Editing a nanobody against an SLH domain-containing protein

The target sequence, from an SLH domain-containing protein of Firmicutes bacterium CAG:137, is: MTGTTFCPDEAVTREQAATFLYRYVTEYLGLTPEQSGDLSGYSDSARISAYAREAVAWAVSESFLEGYGDGTLRPRANLTRAQMAKFLTILAQDF

The starting binder, a nanobody, is: DVQLVESGGGLVQPGGSLRLSCAASESIASIKRLAWYRQGPGEQRELVAVISIEGNPMYADSVKGRFTISRDNAKNMVYLLMSNLRPEDTAVYYCNRIRYTPWGQGTQVTVSS

The two are predicted to dock like this:
Amino acid sequence: MTGTTFCPDEAVTREQAATFLYRYVTEYLGLTPEQSGDLSGYSDSARISAYAREAVAWAVSESFLEGYGDGTLRPRANLTRAQMAKFLTILAQDF
Amino acid sequence: DVQLVESGGGLVQPGGSLRLSCAASESIASIKRLAWYRQGPGEQRELVAVISIEGNPMYADSVKGRFTISRDNAKNMVYLLMSNLRPEDTAVYYCNRIRYTPWGQGTQVTVSS
């Protein structure tokens, strides 16, 4: 890390954003979330990368990451501009 | 501006339990994160437990498994159930919103044999 945790010039997937926020909370703030989200209802939950599964489940439980109307999470899709704005707001105001 | 008033502290023996209460002057239903902090003698105030608007708790390692935070939006209350208390838990406990500067008076918890 070159003094920033996040490179603004790179695309960020939904699971990567969840992982960054989770590590911020658990590693930087020293807090352990006690609850996790149920991923069994999403048809593409198997596509979540192994490194990101815990973070994605937590993010779903907090409504930081929401599923789509077709029953998918789309964990490897890049964040939309609206989703990026929500992510940045969470970092700036929620913690 | 939401005012938060802490209560329920007291003197308790090691291994004992206490439940702290935090009464809000206005609705807490839209407040995204509510927390308990504590400040021991000669120490800086530290974050102990957080509960999100979704009802999901998070705990500092020092209290995990012993403390339970909860929120009751209908009653505008936040609670901290403390069990298996240790002398190191002795502190003034504060309830507040995350990143909010005005603090209440807190409630003293003293764990002593």

The target's site comprises the stretch from Gly30 to Gln35, helical residues around Glu62, and the chain end from Leu91 to Phe95. Numbering is sequential along each chain and follows no antibody scheme. All structures and binding outcomes here are computed rather than measured. Edits always change the binder, and each design is compared with the parent sequence, the best so far.

Val50Pro changes a CDR2 residue that rests against target Leu31. The binder is predicted to hold on more tightly, and the edit is kept. Proline also meets Leu31, while binder Arg99 trades a hydrogen bond to target Phe95 for contact with target Gln93. The contacts offer no clear explanation, though proline may stiffen the backbone.

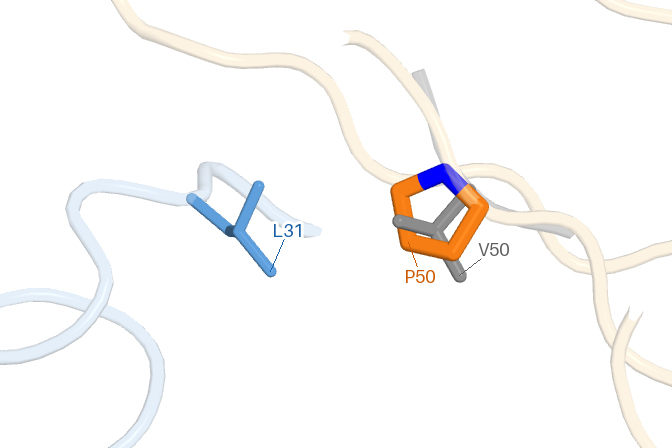
Val50Pro beside target Leu31, with the old side chain gray, the new one orange and the target blue. These views use one predicted model apiece and draw its polar contacts as dashes; the description keeps to bonds found in a majority of the models.

Pro57Ser replaces a CDR2 proline that touches target Glu34 and pairs with its backbone. The variant behaves as an improved binder in the model and becomes the parent sequence. Serine keeps the pairing, and both its backbone and its hydroxyl hydrogen bond to target Gln35, which probably explains the gain.

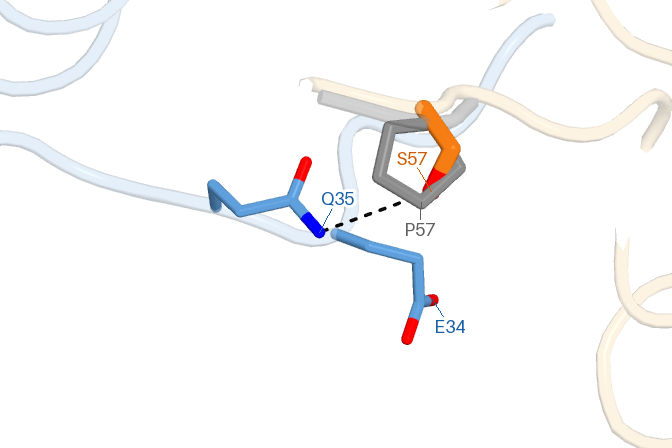
Pro57Ser with target Glu34 and Gln35.

Arg99Gln alters a CDR3 arginine that lies against target Ala92 and Gln93 and hydrogen bonds to the Ala92 backbone. Predicted affinity is about the same, and the parent sequence stays. Glutamine makes the same bond and touches target Gln93 and Phe95, suggesting that the charge is dispensable.

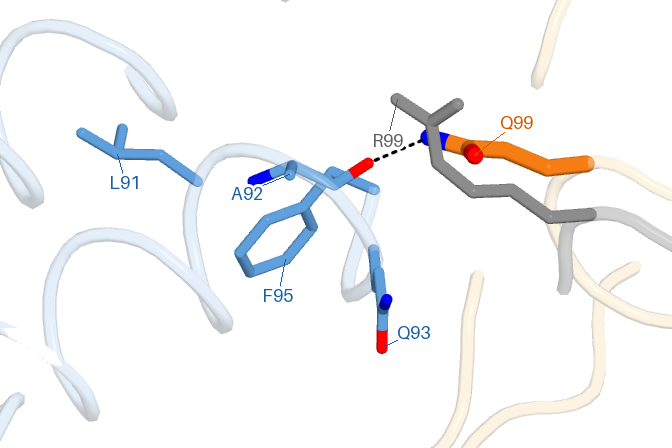
Arg99Gln with target Ala92, Gln93 and Phe95.

Arg99Val puts a short, branched side chain in place of that partner of target Ala92. The modelled variant binds less favorably than the parent sequence. Valine reaches only target Gln93, and its inability to donate the hydrogen bond is the likely cost.

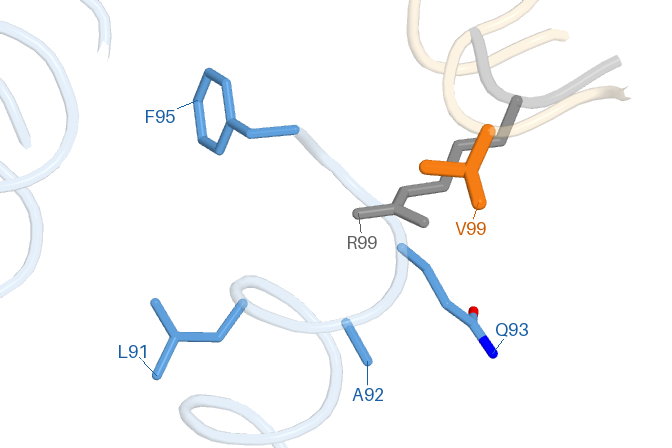
Arg99Val with target Ala92, Gln93 and Phe95.

Arg33Leu replaces a CDR1 arginine that forms salt bridges with target Glu62 and Asp94 and leans on Phe95. Predicted engagement wanes sharply. The model finds no reliable placement for the binder, plausibly because leucine cannot pair with either acid.

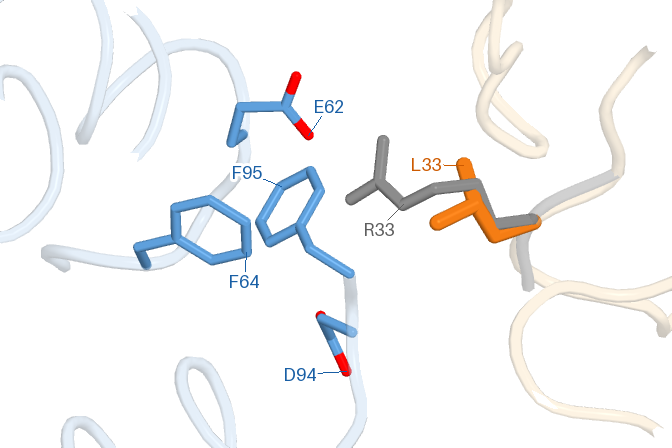
Arg33Leu laid onto the parent's pose, with target Glu62, Asp94 and Phe95.

Asn56Asp changes a CDR2 residue that touches target Gln35 and hydrogen bonds to the backbone of target Ser61. The binder is expected to hold on far more loosely. Aspartate finds hydrogen bonds to the target's Ser61 side chain and Glu62 backbone, but repulsion from the nearby Glu62 carboxylate probably outweighs them.

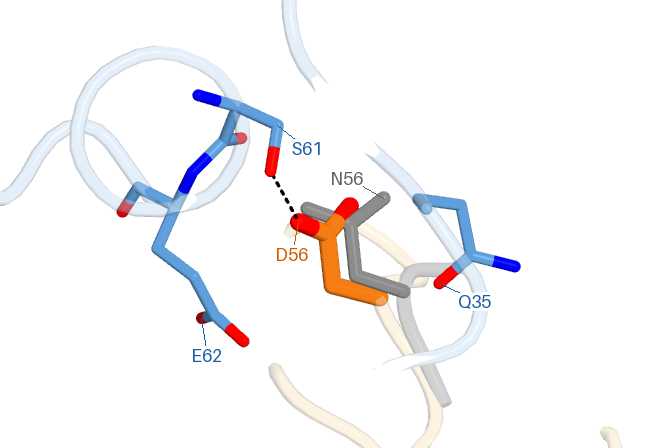
Asn56Asp with target Gln35, Ser61 and Glu62.

Ser57Pro and Arg99Gly together replace the residues that hydrogen bond to target Gln35 and Ala92. The modelled design is a severely compromised binder. Proline retains the pairing with target Glu34 but loses the Gln35 bonds, and glycine makes no lasting contact. Either loss, or both, could be responsible.

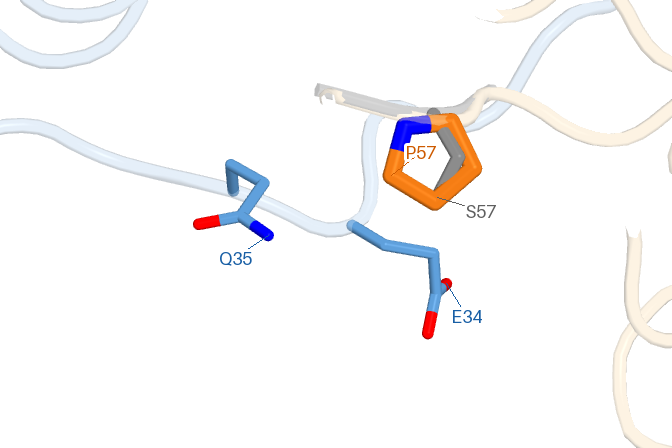
Ser57Pro with target Glu34 and Gln35.

Gly55Ala and Ile98Gly change a CDR2 glycine that grazes target Gln35 and a CDR3 isoleucine set against target Asp94 and Phe95. Predicted affinity decreases greatly. Alanine has no stable partner, the new glycine only brushes target Gln93, and binder Ser57 and Arg99 also lose contacts. Lost cover over Phe95 is a plausible cause, but the edits' effects cannot be separated.

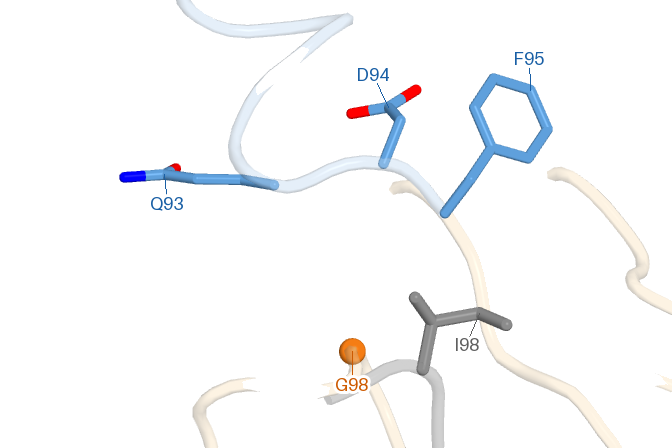
Ile98Gly with target Gln93, Asp94 and Phe95.

Arg99Phe puts an aromatic ring where arginine bonds to target Ala92. In simulations, the variant binds far less favorably. The ring lies along the target from Ala92 to Phe95, yet this broader contact apparently cannot replace the hydrogen bond.

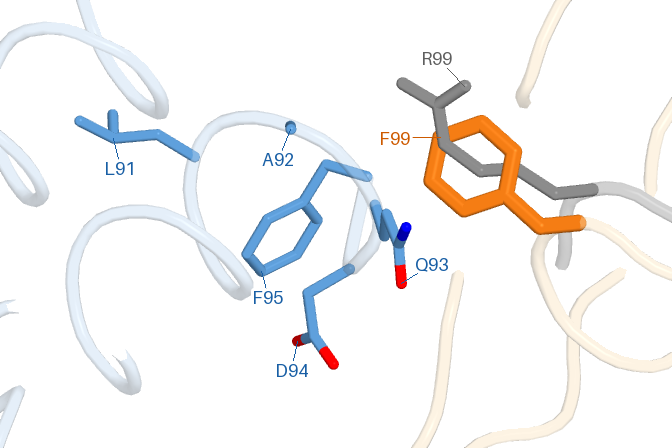
Arg99Phe with target Leu91 through Phe95.

Arg99Tyr exchanges the same partner of target Ala92 for a ring bearing a hydroxyl. Computed engagement weakens. Tyrosine touches target Gln93 and Phe95 and bonds to the Phe95 backbone. Meanwhile, binder Lys32 gains a salt bridge with target Asp94, and binder Ser57 loses a bond to target Gln35. The new bonds seem not to repay those lost.

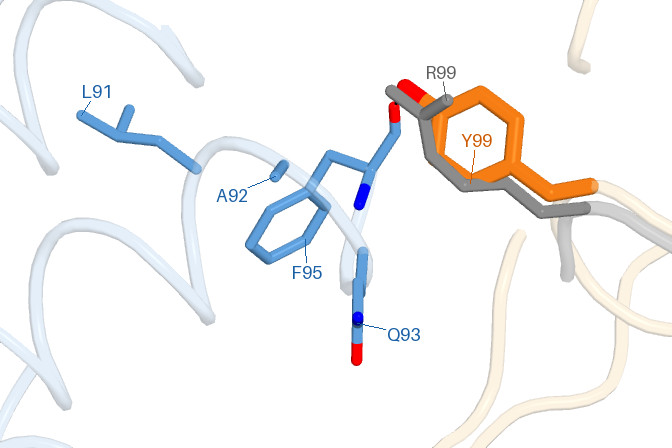
Arg99Tyr with target Ala92, Gln93 and Phe95.

Arg33Thr places a small polar residue where arginine bridges target Glu62 and Asp94. The predicted hold is far looser than that of the parent sequence. No dependable complex emerges, probably because threonine lacks both the reach and the charge.

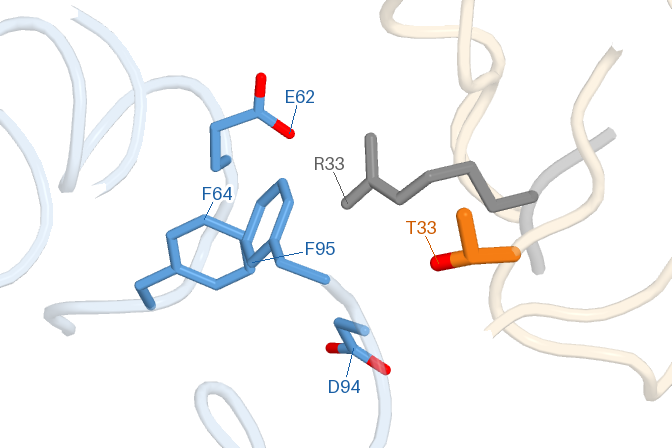
Arg33Thr with target Glu62, Asp94 and Phe95.

Asn56His replaces the amide that bonds to the backbone of target Ser61. The variant behaves as a compromised binder in the model. Histidine touches target Gln35 and Glu62, binder Lys32 gains the bridge to target Asp94, and binder Ser57 loses a bond to Gln35. Like aspartate, histidine gives up the Ser61 backbone bond, which suggests that this bond matters.

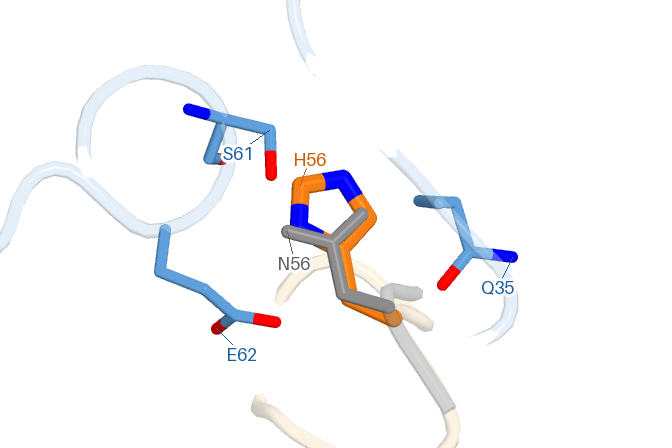
Asn56His with target Gln35, Ser61 and Glu62.

Arg33Gln substitutes a long, neutral amide for the arginine paired with target Glu62 and Asp94. Predicted affinity falls steeply. The binder's position is again uncertain, so polarity without positive charge appears insufficient.

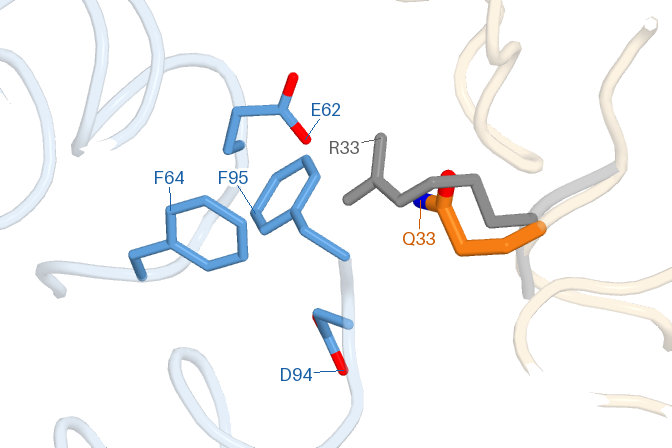
Arg33Gln laid onto the parent's pose, with target Glu62, Asp94 and Phe95.

Ser57His and Arg99Val change the partners of target Gln35 and Ala92. The simulated design binds far less favorably. Histidine preserves serine's hydrogen bonds and leans on target Glu34, while valine merely skims the target's chain end. Valine alone carries a smaller predicted penalty, so histidine may add a cost that its contacts do not reveal.

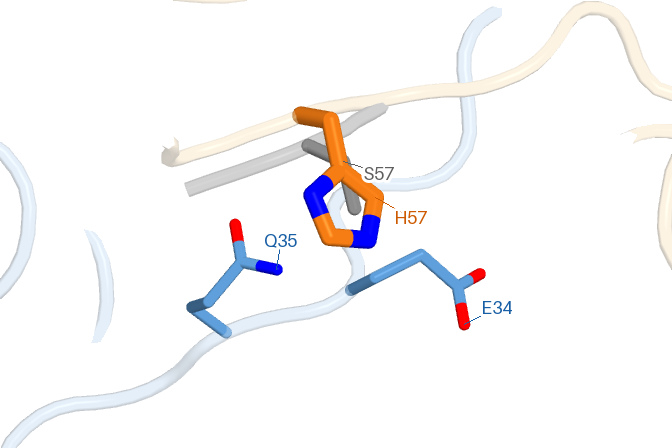
Ser57His with target Glu34 and Gln35.

Met58Leu alters a CDR2 residue nestled among target Val25, Leu31, Pro33, Trp58 and Phe95. Predicted engagement intensifies, and the edit joins the parent sequence. Leucine contacts target Leu31, Thr32, Pro33 and Phe95, while binder Asn56 leaves target Gln35. Leucine no longer reaches Val25 or Trp58, but being less flexible, it may settle onto this hydrophobic patch at lower cost.

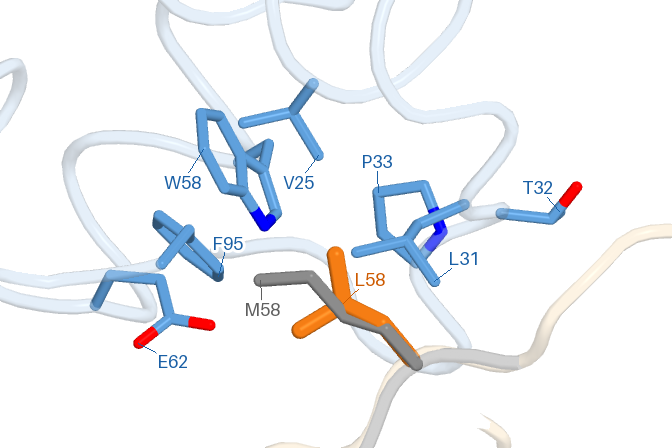
Met58Leu with target Val25, Leu31, Thr32, Pro33, Trp58 and Phe95.

Ile98Ser makes the residue resting on target Phe95 small and polar. The binder is predicted to hold on far more loosely. It cannot be placed reliably, suggesting that Phe95 needs a hydrophobic partner here.

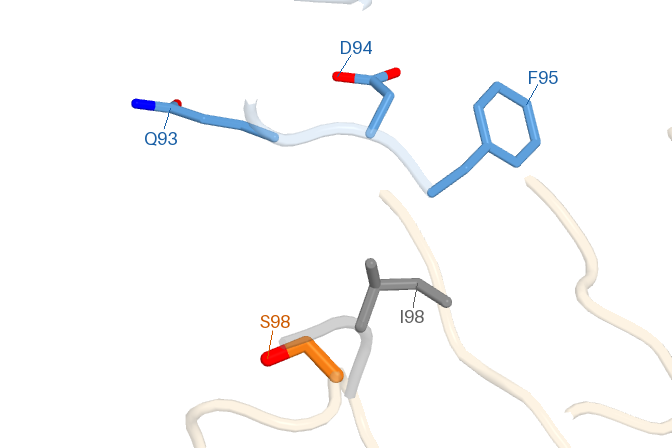
Ile98Ser laid onto the parent's pose, with target Gln93, Asp94 and Phe95.

Ser52Arg enlarges a CDR2 residue that just reaches target Glu62. The modelled variant is a badly compromised binder. Arginine forms a salt bridge with Glu62, but binder Asn56 loses contact with that residue, and binder Ser57 loses a bond to target Gln35. The added bulk probably disturbs the loop.

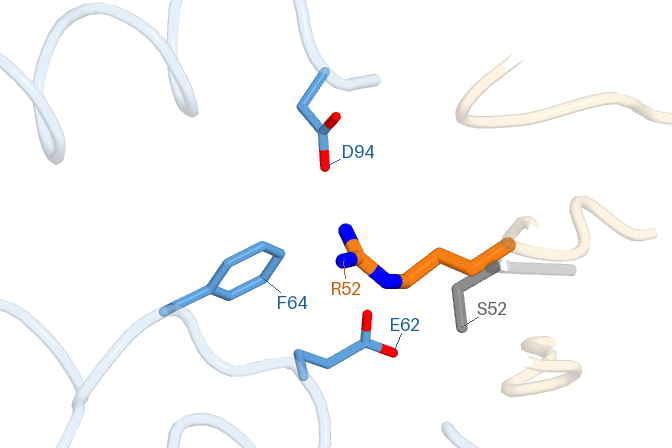
Ser52Arg with target Glu62, Phe64 and Asp94.

Ala29Leu and Tyr59Leu change a CDR1 residue with no lasting target contact and a CDR2 residue that pairs with the backbone of target Thr32 and touches Glu34. Predicted affinity increases, and both edits are kept. Contacts at both positions are unchanged, while binder Asp61 now rests against target Gly30. This hardly explains the gain, and neither edit can be credited alone.

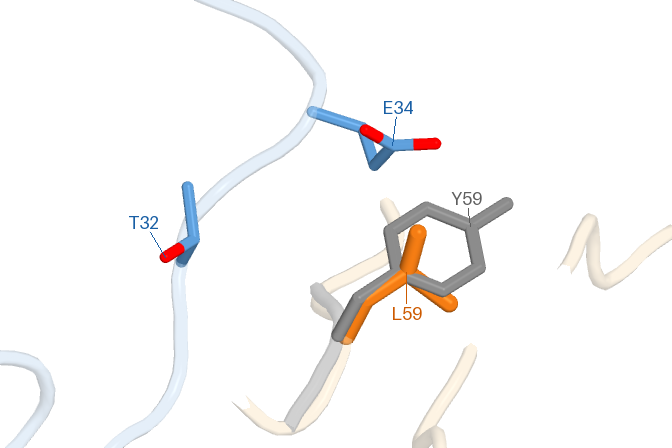
Tyr59Leu with target Thr32 and Glu34.

The best design carries Ala29Leu, Val50Pro, Pro57Ser, Met58Leu and Tyr59Leu. It is predicted to bind far better than the start, with a confidently modelled interface. Its sequence is: DVQLVESGGGLVQPGGSLRLSCAASESILSIKRLAWYRQGPGEQRELVAPISIEGNSLLADSVKGRFTISRDNAKNMVYLLMSNLRPEDTAVYYCNRIRYTPWGQGTQVTVSS

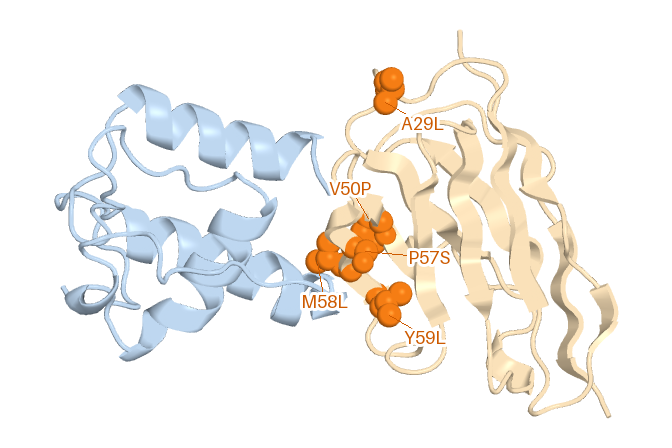
The final complex, with the target pale blue, the binder pale orange and side chains that differ from the start as orange spheres.

The predictions favor a binder with Arg33 bridging target Glu62 and Asp94, and with hydrophobic Ile98 against target Phe95. Binder position 99 does best with a long donor, arginine or glutamine, that reaches the backbone of target Ala92. In the binder's CDR2, they favor Pro50 and Leu58 over target Leu31, neutral Asn56 bonded to target Ser61, and Ser57 bonded to target Gln35, with the backbone at 57 and 59 paired to target Glu34 and Thr32. They disfavor a binder with a neutral residue at 33, bulky arginine at 52, an acid or histidine at 56, a small side chain at 98, or valine or an aromatic ring at 99.